The target was a nucleotidyltransferase domain-containing protein from Deinococci, or possibly one domain of it. Its binding site ran along one face of a helix and into the loop that follows.

Target sequence: MSRARAREREALIREASAYAERLRRELPGAQVFLYGSVARGDWNLHSDIDLLVVGDLPAEPLARSALLYRFVQGHEEPKGLTHDEFGKLKHQGKLWYLAGALEL

The starting design was an 83-residue minibinder: QEEEDKRYRAYLLIQYEEGGEPRKRLFRGRNASKEEVLKLIDERLKDNKELAEKVKKNPNELVEYKTKDGEIIKVYLVFQEVQ

Computed backbone of the complex, before any changes:
Amino acid sequence: MSRARAREREALIREASAYAERLRRELPGAQVFLYGSVARGDWNLHSDIDLLVVGDLPAEPLARSALLYRFVQGHEEPKGLTHDEFGKLKHQGKLWYLAGALEL
Amino acid sequence: QEEEDKRYRAYLLIQYEEGGEPRKRLFRGRNASKEEVLKLIDERLKDNKELAEKVKKNPNELVEYKTKDGEIIKVYLVFQEVQ
Repeated sequence: MSRARAREREALIREASAYAERLRRELPGAQVFLYGSVARGDWNLHSDIDLLVVGDLPAEPLARSALLYRFVQGHEEPKGLTHDEFGKLKHQGKLWYLAGALEL
Repeated sequence: QEEEDKRYRAYLLIQYEEGGEPRKRLFRGRNASKEEVLKLIDERLKDNKELAEKVKKNPNELVEYKTKDGEIIKVYLVFQEVQ
């Protein structure tokens, strides 16, 4: 990876970390994972910053999304799971896309 | 004049089915004033002016909207200042 591309990745990770910081002020103890193309290193100009939030989230999908999108300020694309949902999906092997994810 | 320097964005979240994942329509006016974002909402929802007015009147709130077919959909306009 070139120096310029490495600096770009660091900036995207800082943007992702800033999201996590904003979110945790209202949801202390939430875990935030950066996954997808930025985490893998194969992002492009049009890529989203893919984030998974694990925490005390509303069970109802619209309310959950509304909460998560309140903390977006850039290209973040958040998804959310409760701790129970995360554990269940992890046991079922359905979180394969988090391979290589960075916990923020 | 500091008020005029504030920038805003909006995301419309629409749930068409009870318990379903919402669909997102982004009305981001990157580096846009409040008035510009409100105009983007009107443009994007030009075929549904009642919904456009309802979400603009109730930003950051869950609202129900009855379609012309009588279906009830749930909508949430995330409307926020860009820091």

The target helix presented Pro61, Leu62, Ser65, Ala66, Tyr69 and Arg70, with Glu60 just before it and the loop of Val72 to His75 after it. The binder laid strands 1, 2 and 4 against this surface. Each mutant was made from the best design at that point, which I'll call the parent. All structures and outcomes were computed rather than measured, with the effect of a mutation judged from how a model rated the predicted interface.

Changing binder Val78 to Ile, on strand 4, was predicted to improve binding. Valine had rested against target Ala66, Tyr69 and Arg70, while isoleucine touched only Ala66 and Arg70. Binder Arg9 also lost its hydrogen bond to the backbone of target Gln73, and binder Tyr11 came away from target Tyr69. The extra carbon may have fitted more snugly, but the contacts did not explain the gain. This mutant became the parent.

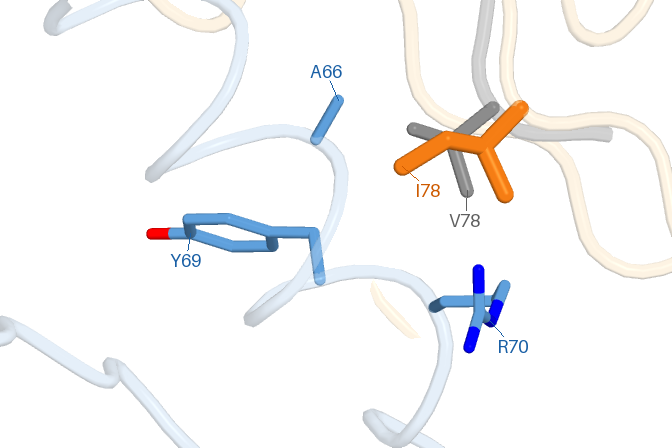
Binder Val78 to Ile beside target Ala66, Tyr69 and Arg70, with the old side chain in gray, the new one in orange and target residues in blue. In every panel, a dashed line is a polar contact in that particular model; some don't hold up in repeat predictions, and the text doesn't count them.

Binder Lys24 to Arg, on strand 2, ranked lower and was dropped. Arginine kept the lysine's packing against target Tyr69 and its salt bridge to Glu77, and added a hydrogen bond to Tyr69. It also brought its positive charge close to target Lys79, which may have outweighed the new bond.

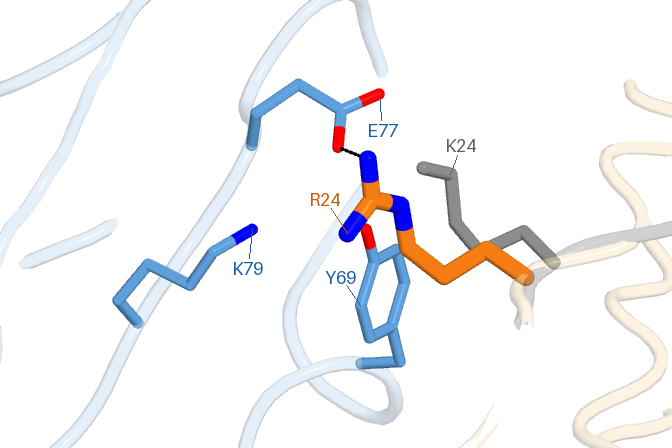
Binder Lys24 to Arg with target Tyr69, Glu77 and Lys79.

With binder Ile78 to Phe, the design came out far behind in the prediction. Isoleucine had sat against target Ala66 and Arg70, but the mutant could not be placed reliably on the target. A rigid aromatic ring was probably too bulky for the space between strand and helix.

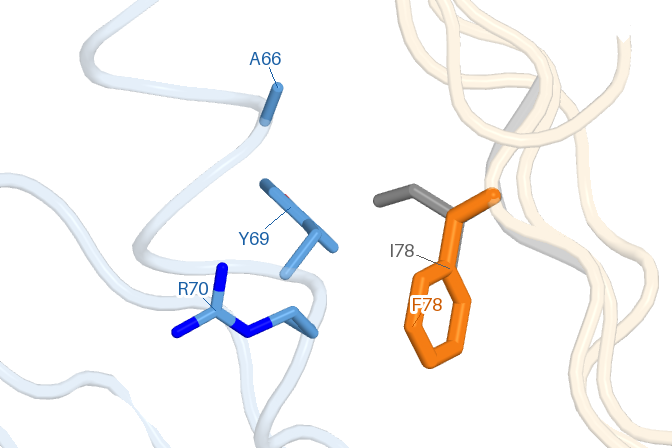
Binder Ile78 to Phe, superimposed on the parent's pose, near target Ala66, Tyr69 and Arg70.

A double mutant, binder Gln15 to Glu on strand 1 and Leu26 to Val on strand 2, ranked far lower. Gln15 had hydrogen-bonded to target Glu60 and touched target Leu62, whereas Leu26 had no consistent partner. The mutant gave no trustworthy model of the complex. Repulsion from target Glu60 was plausible, but the two mutations could not be separated here.

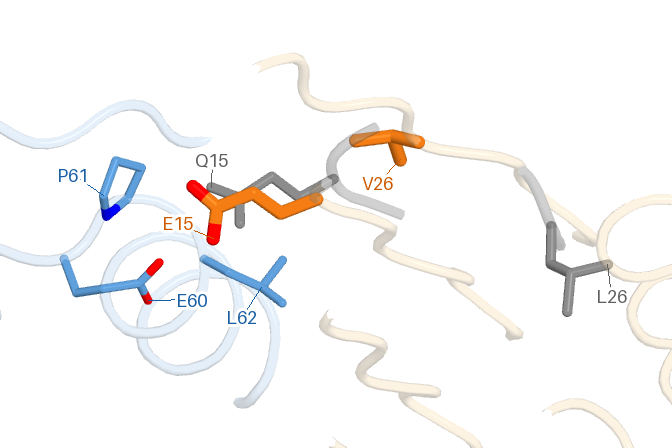
Binder Gln15 to Glu and Leu26 to Val, with target Glu60, Pro61 and Leu62.

Binder Pro22 to Glu, on strand 2, was predicted to impair binding severely. Proline had lain against target Pro61, Leu62 and Ser65, and glutamate found no lasting contact there. Binder Lys24 also let go of target Tyr69 and Glu77, and a new hydrogen bond from binder Glu21 to target Ser65 did not compensate. Both the ring's packing and its restraint on the backbone may have mattered.

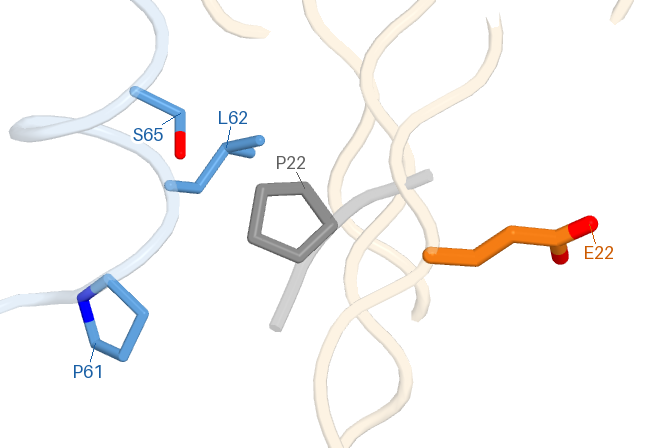
Binder Pro22 to Glu beside target Pro61, Leu62 and Ser65.

Mutating binder Ile78 to Met put the design far behind the parent in the prediction. Methionine reached target Tyr69 as well as Ala66 and Arg70, but nearby binder Tyr76 lost touch with target Leu62. Together with the phenylalanine result, this suggested a preference for compact, beta-branched side chains, which also suit a strand.

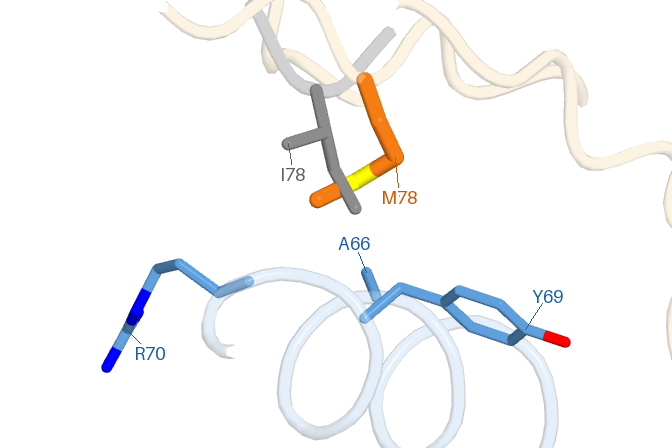
Binder Ile78 to Met against target Ala66, Tyr69 and Arg70.

Binder Tyr11 to His on strand 1, combined with Ile78 to Val, ranked higher and became the parent. Tyrosine had been touching only target Val72, whereas the smaller histidine ring met both Tyr69 and Val72. The restored valine also regained target Tyr69. This design differed from the start only at position 11, so histidine was evidently favored over tyrosine alongside Val78. Whether the return to valine helped in itself remained unknown.

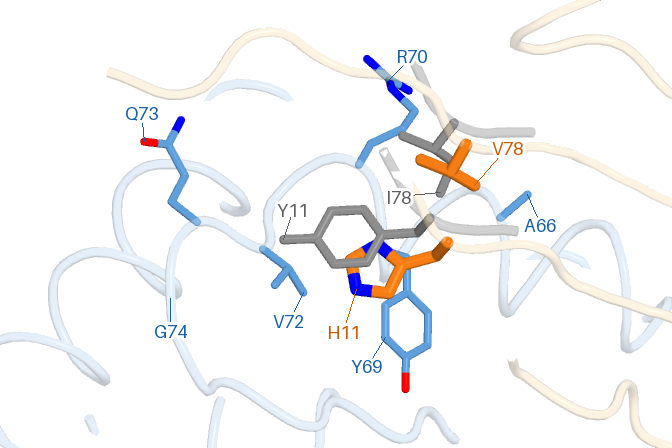
Binder Tyr11 to His and Ile78 to Val, with target Ala66, Tyr69, Arg70 and Val72 to Gly74.

Binder Lys24 to Ile came out ahead in the prediction and was carried forward. The residue gave up target Tyr69 and the salt bridge to Glu77, and settled against target Pro61 and Leu62, which binder Pro22 vacated. Binder Leu26 took over target Tyr69, and binder Gln15 moved its hydrogen bond from target Glu60 to the backbone of target Leu62. The binder's own Leu62, in a loop, also met that leucine. The sheet appeared to have shifted, trading a charge pair for better hydrophobic packing.

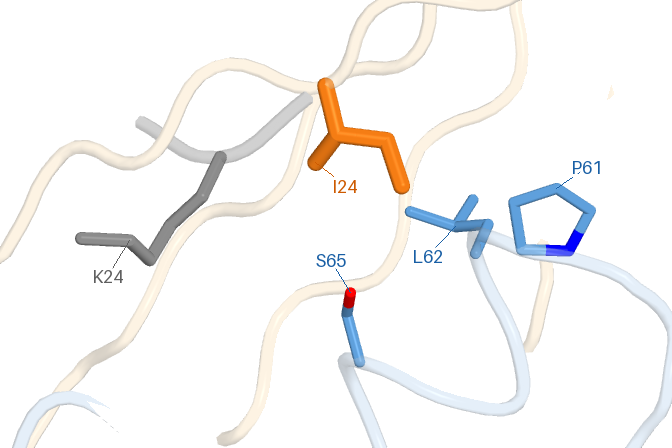
Binder Lys24 to Ile near target Pro61, Leu62 and Ser65, with the previous binder superimposed on the new pose.

Pairing binder Pro22 to Leu with Arg28 to Lys, both on strand 2, was predicted to impair binding. Neither proline nor leucine held a stable contact at position 22. Arg28 had only grazed the target, while lysine formed salt bridges to target Asp48 and Glu77. Against that, the hydrogen bond from binder Arg30 to the backbone of target Gly74 disappeared, as did the salt bridge from binder Lys74 to target Glu60. Neither mutation was kept.

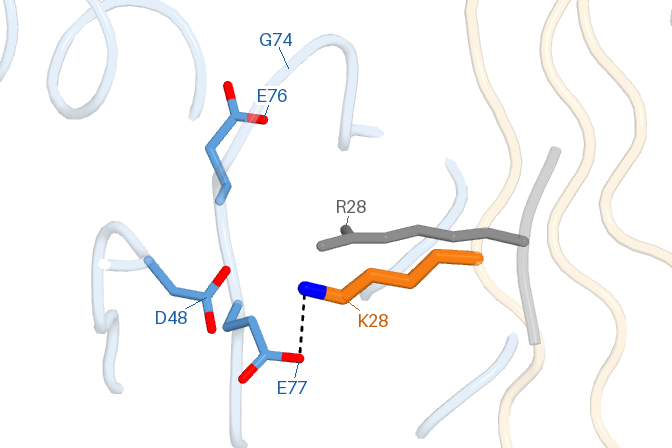
Binder Arg28 to Lys among target Asp48, Gly74, Glu76 and Glu77.

On its own, binder Pro22 to Leu ranked far lower than the parent. Position 22 again stayed off the target, and binder Arg30 again lost its bond to target Gly74. Proline may therefore have been shaping the binder's strand even without a direct contact. The comparison also suggested that Lys28 had softened the damage in the double mutant.

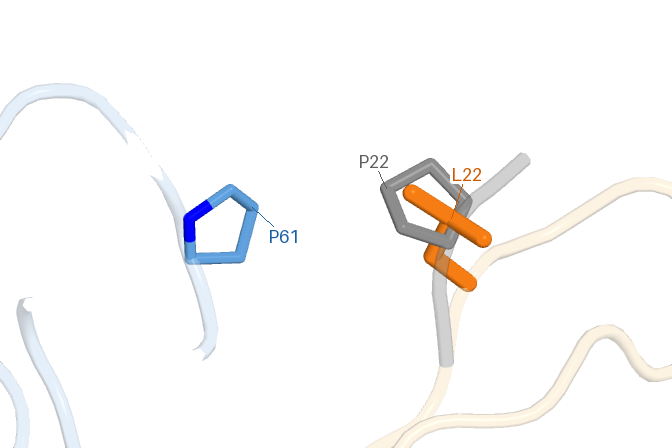
Binder Pro22 to Leu near target Pro61.

Binder Tyr76 to Val, on strand 4, left the prediction about unchanged, and the parent kept its tyrosine. Valine covered the same target residues, Leu62 and Ala66, so the ring and its hydroxyl seemed dispensable as long as a hydrophobic group remained.

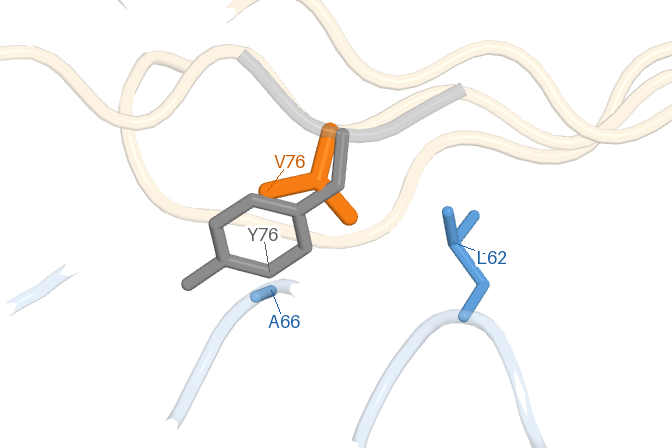
Binder Tyr76 to Val against target Leu62 and Ala66.

Binder Gln15 to Glu, this time alone, ranked about level and was not adopted. Like glutamine, glutamate touched target Leu62 and hydrogen-bonded to its backbone. Binder Lys74 lost its salt bridge to target Glu60, while binder Pro22 regained target Pro61. This did not pin the earlier double mutant's fall on Leu26 to Val, because that parent had used Gln15 differently.

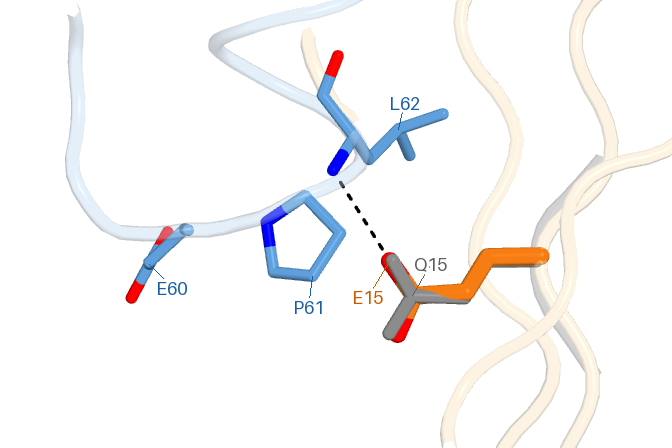
Binder Gln15 to Glu beside target Glu60, Pro61 and Leu62.

The prediction put binder Ile24 to Phe far behind. The ring left target Pro61 and Leu62 for Tyr69, which binder Leu26 no longer reached. Binder Gln15 and Pro22 returned to their earlier partners, and binder Arg30 lost target Gly74. Phenylalanine thus seemed to undo the shift seen with isoleucine, so being hydrophobic was not enough here.

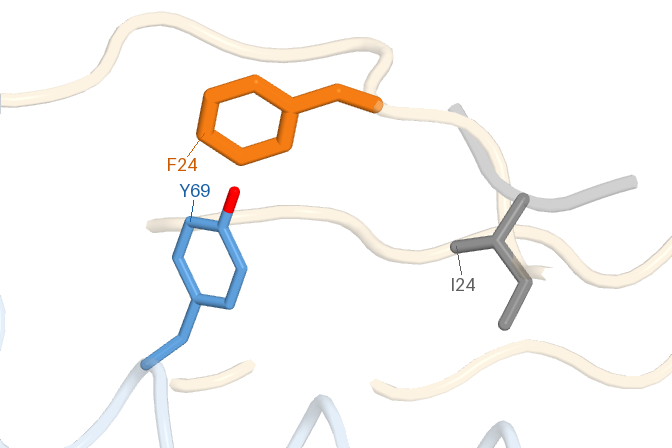
Binder Ile24 to Phe by target Tyr69, with the parent superimposed on the mutant's pose.

Changing binder Arg9 to Gln, on strand 1, made little difference to predicted binding, so the parent stood. Arginine had leaned on target Gln73, and glutamine instead hydrogen-bonded to the backbone of target Val72. Further along, binder Ile24 lost target Pro61 and Leu62 while binder Pro22 and Leu13, respectively, picked them up. These exchanges may have roughly cancelled.

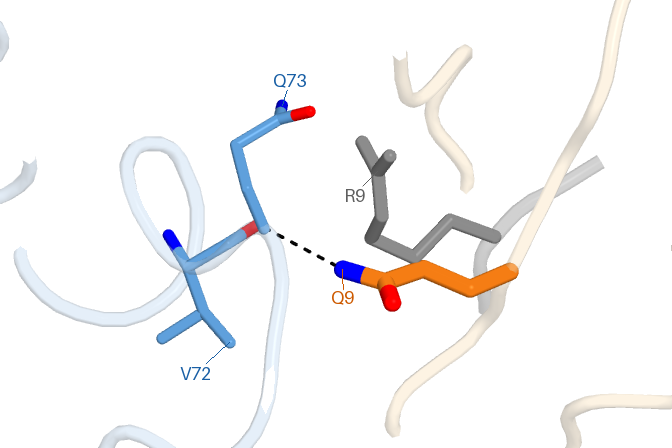
Binder Arg9 to Gln next to target Val72 and Gln73.

Binder Arg9 to Glu was predicted to impair binding greatly. Glutamate only brushed target Gln73, and the bond from binder Arg30 to target Gly74 was lost. Since the similarly sized glutamine was tolerated, negative charge was the likely problem. A carboxylate cannot donate a hydrogen bond to a loop's backbone carbonyls, as arginine and glutamine can.

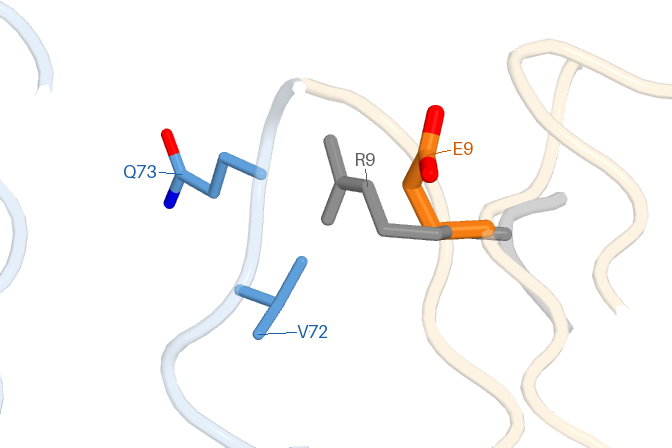
Binder Arg9 to Glu next to target Val72 and Gln73.

Combining binder Gln15 to Glu with Lys74 to Leu, on strand 4, gave a mutant that ranked far lower. Glu15 kept the contacts with target Leu62, but Leu74 hardly reached that residue and could not replace lysine's salt bridge to target Glu60. Glu15 alone had been neutral, which pointed to Leu74 or to the combination. The bridge had been lost in that neutral mutant too, so perhaps the lysine's charge was what made an acid tolerable near target Glu60.

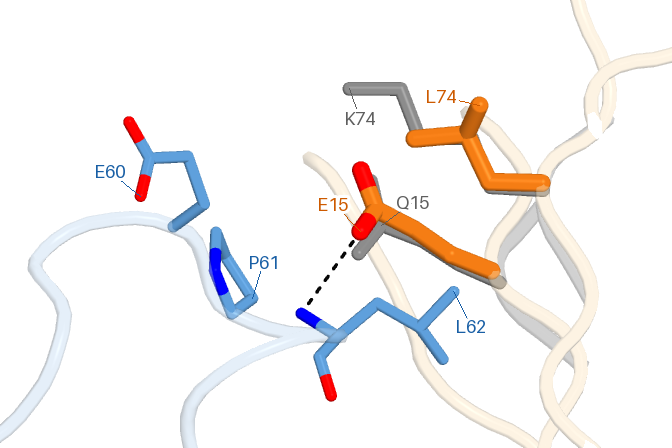
Binder Gln15 to Glu and Lys74 to Leu, with target Glu60, Pro61 and Leu62.

Binder Arg30 to Pro, on strand 2, came out behind in the prediction. The hydrogen bond to the backbone of target Gly74 went, and proline, which has no donor, made no regular contact in its place. Binder Ile24 also slipped off target Leu62, suggesting that the disturbance travelled along the strand.

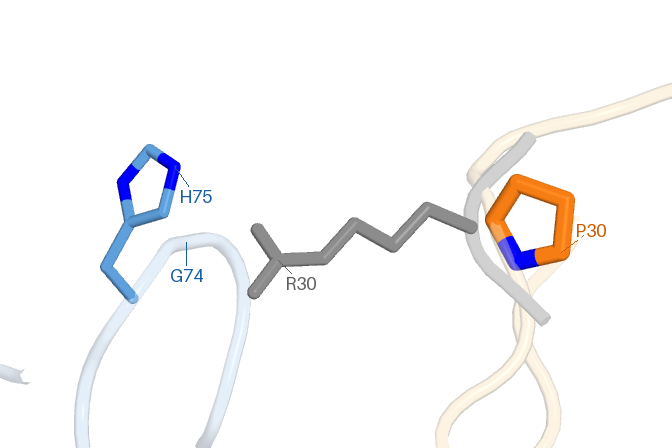
Binder Arg30 to Pro near target Gly74 and His75.

Binder Leu26 to Pro ranked lower than the parent. Leucine had covered target Tyr69, and proline did not engage the target. Binder Ile24 lost target Leu62, and the bonds from binder Gln15 and Arg30 to the target backbone disappeared. Proline lacks the amide hydrogen used in strand pairing, so it probably distorted the sheet as well.

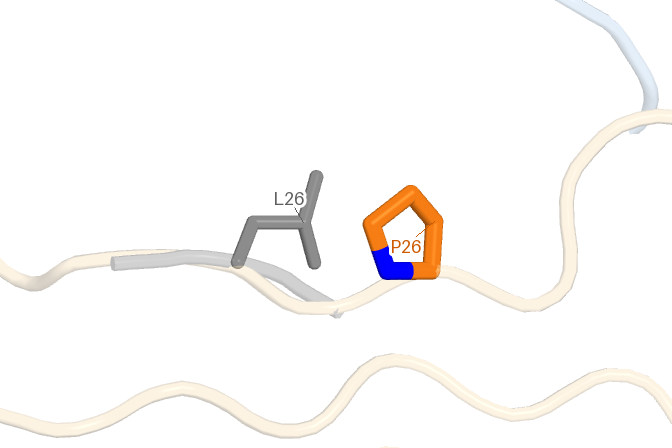
Binder Leu26 to Pro, with the parent superimposed on the mutant's pose and no target residue near enough to draw.

The best design overall carried Tyr11 to His and Lys24 to Ile, with position 78 back at valine. It ranked far higher than the start, and its interface was predicted with confidence.

Final sequence: QEEEDKRYRAHLLIQYEEGGEPRIRLFRGRNASKEEVLKLIDERLKDNKELAEKVKKNPNELVEYKTKDGEIIKVYLVFQEVQ

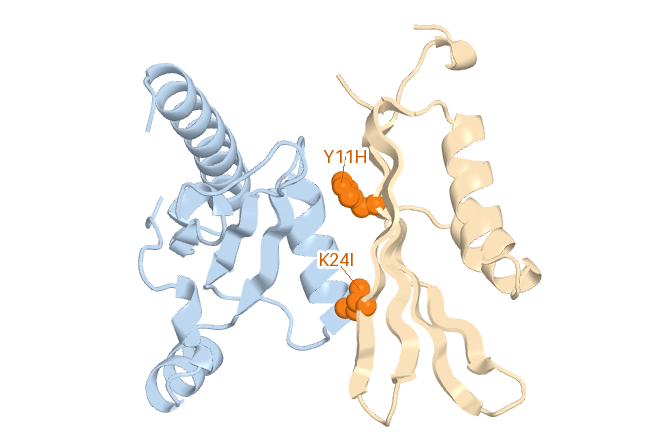
The whole final complex, with the target in pale blue, the binder in pale orange and the side chains changed from the start as orange spheres.

For this target, the predictions favored a sheet that covered the helix with mostly compact, nonpolar side chains. Binder Ile24 met target Pro61 and Leu62, binder Leu13 met target Ser65 and Ala66, and binder His11, Leu26 and Val78 gathered around target Tyr69. Binder position 78 suited valine or isoleucine, and position 76 accepted tyrosine or valine. Around that core, binder Gln15, Arg30 and Gln80 hydrogen-bonded to the target backbone at Leu62, Gly74 and Arg70, respectively, and binder Lys74 paired with target Glu60.

The predictions also favored keeping binder Pro22, even without a contact, and arginine or glutamine at position 9. On the binder, they argued against phenylalanine or methionine at 78, arginine or phenylalanine at 24, glutamate at 9, proline at 26 or 30, and replacing Lys74 with leucine while position 15 was acidic.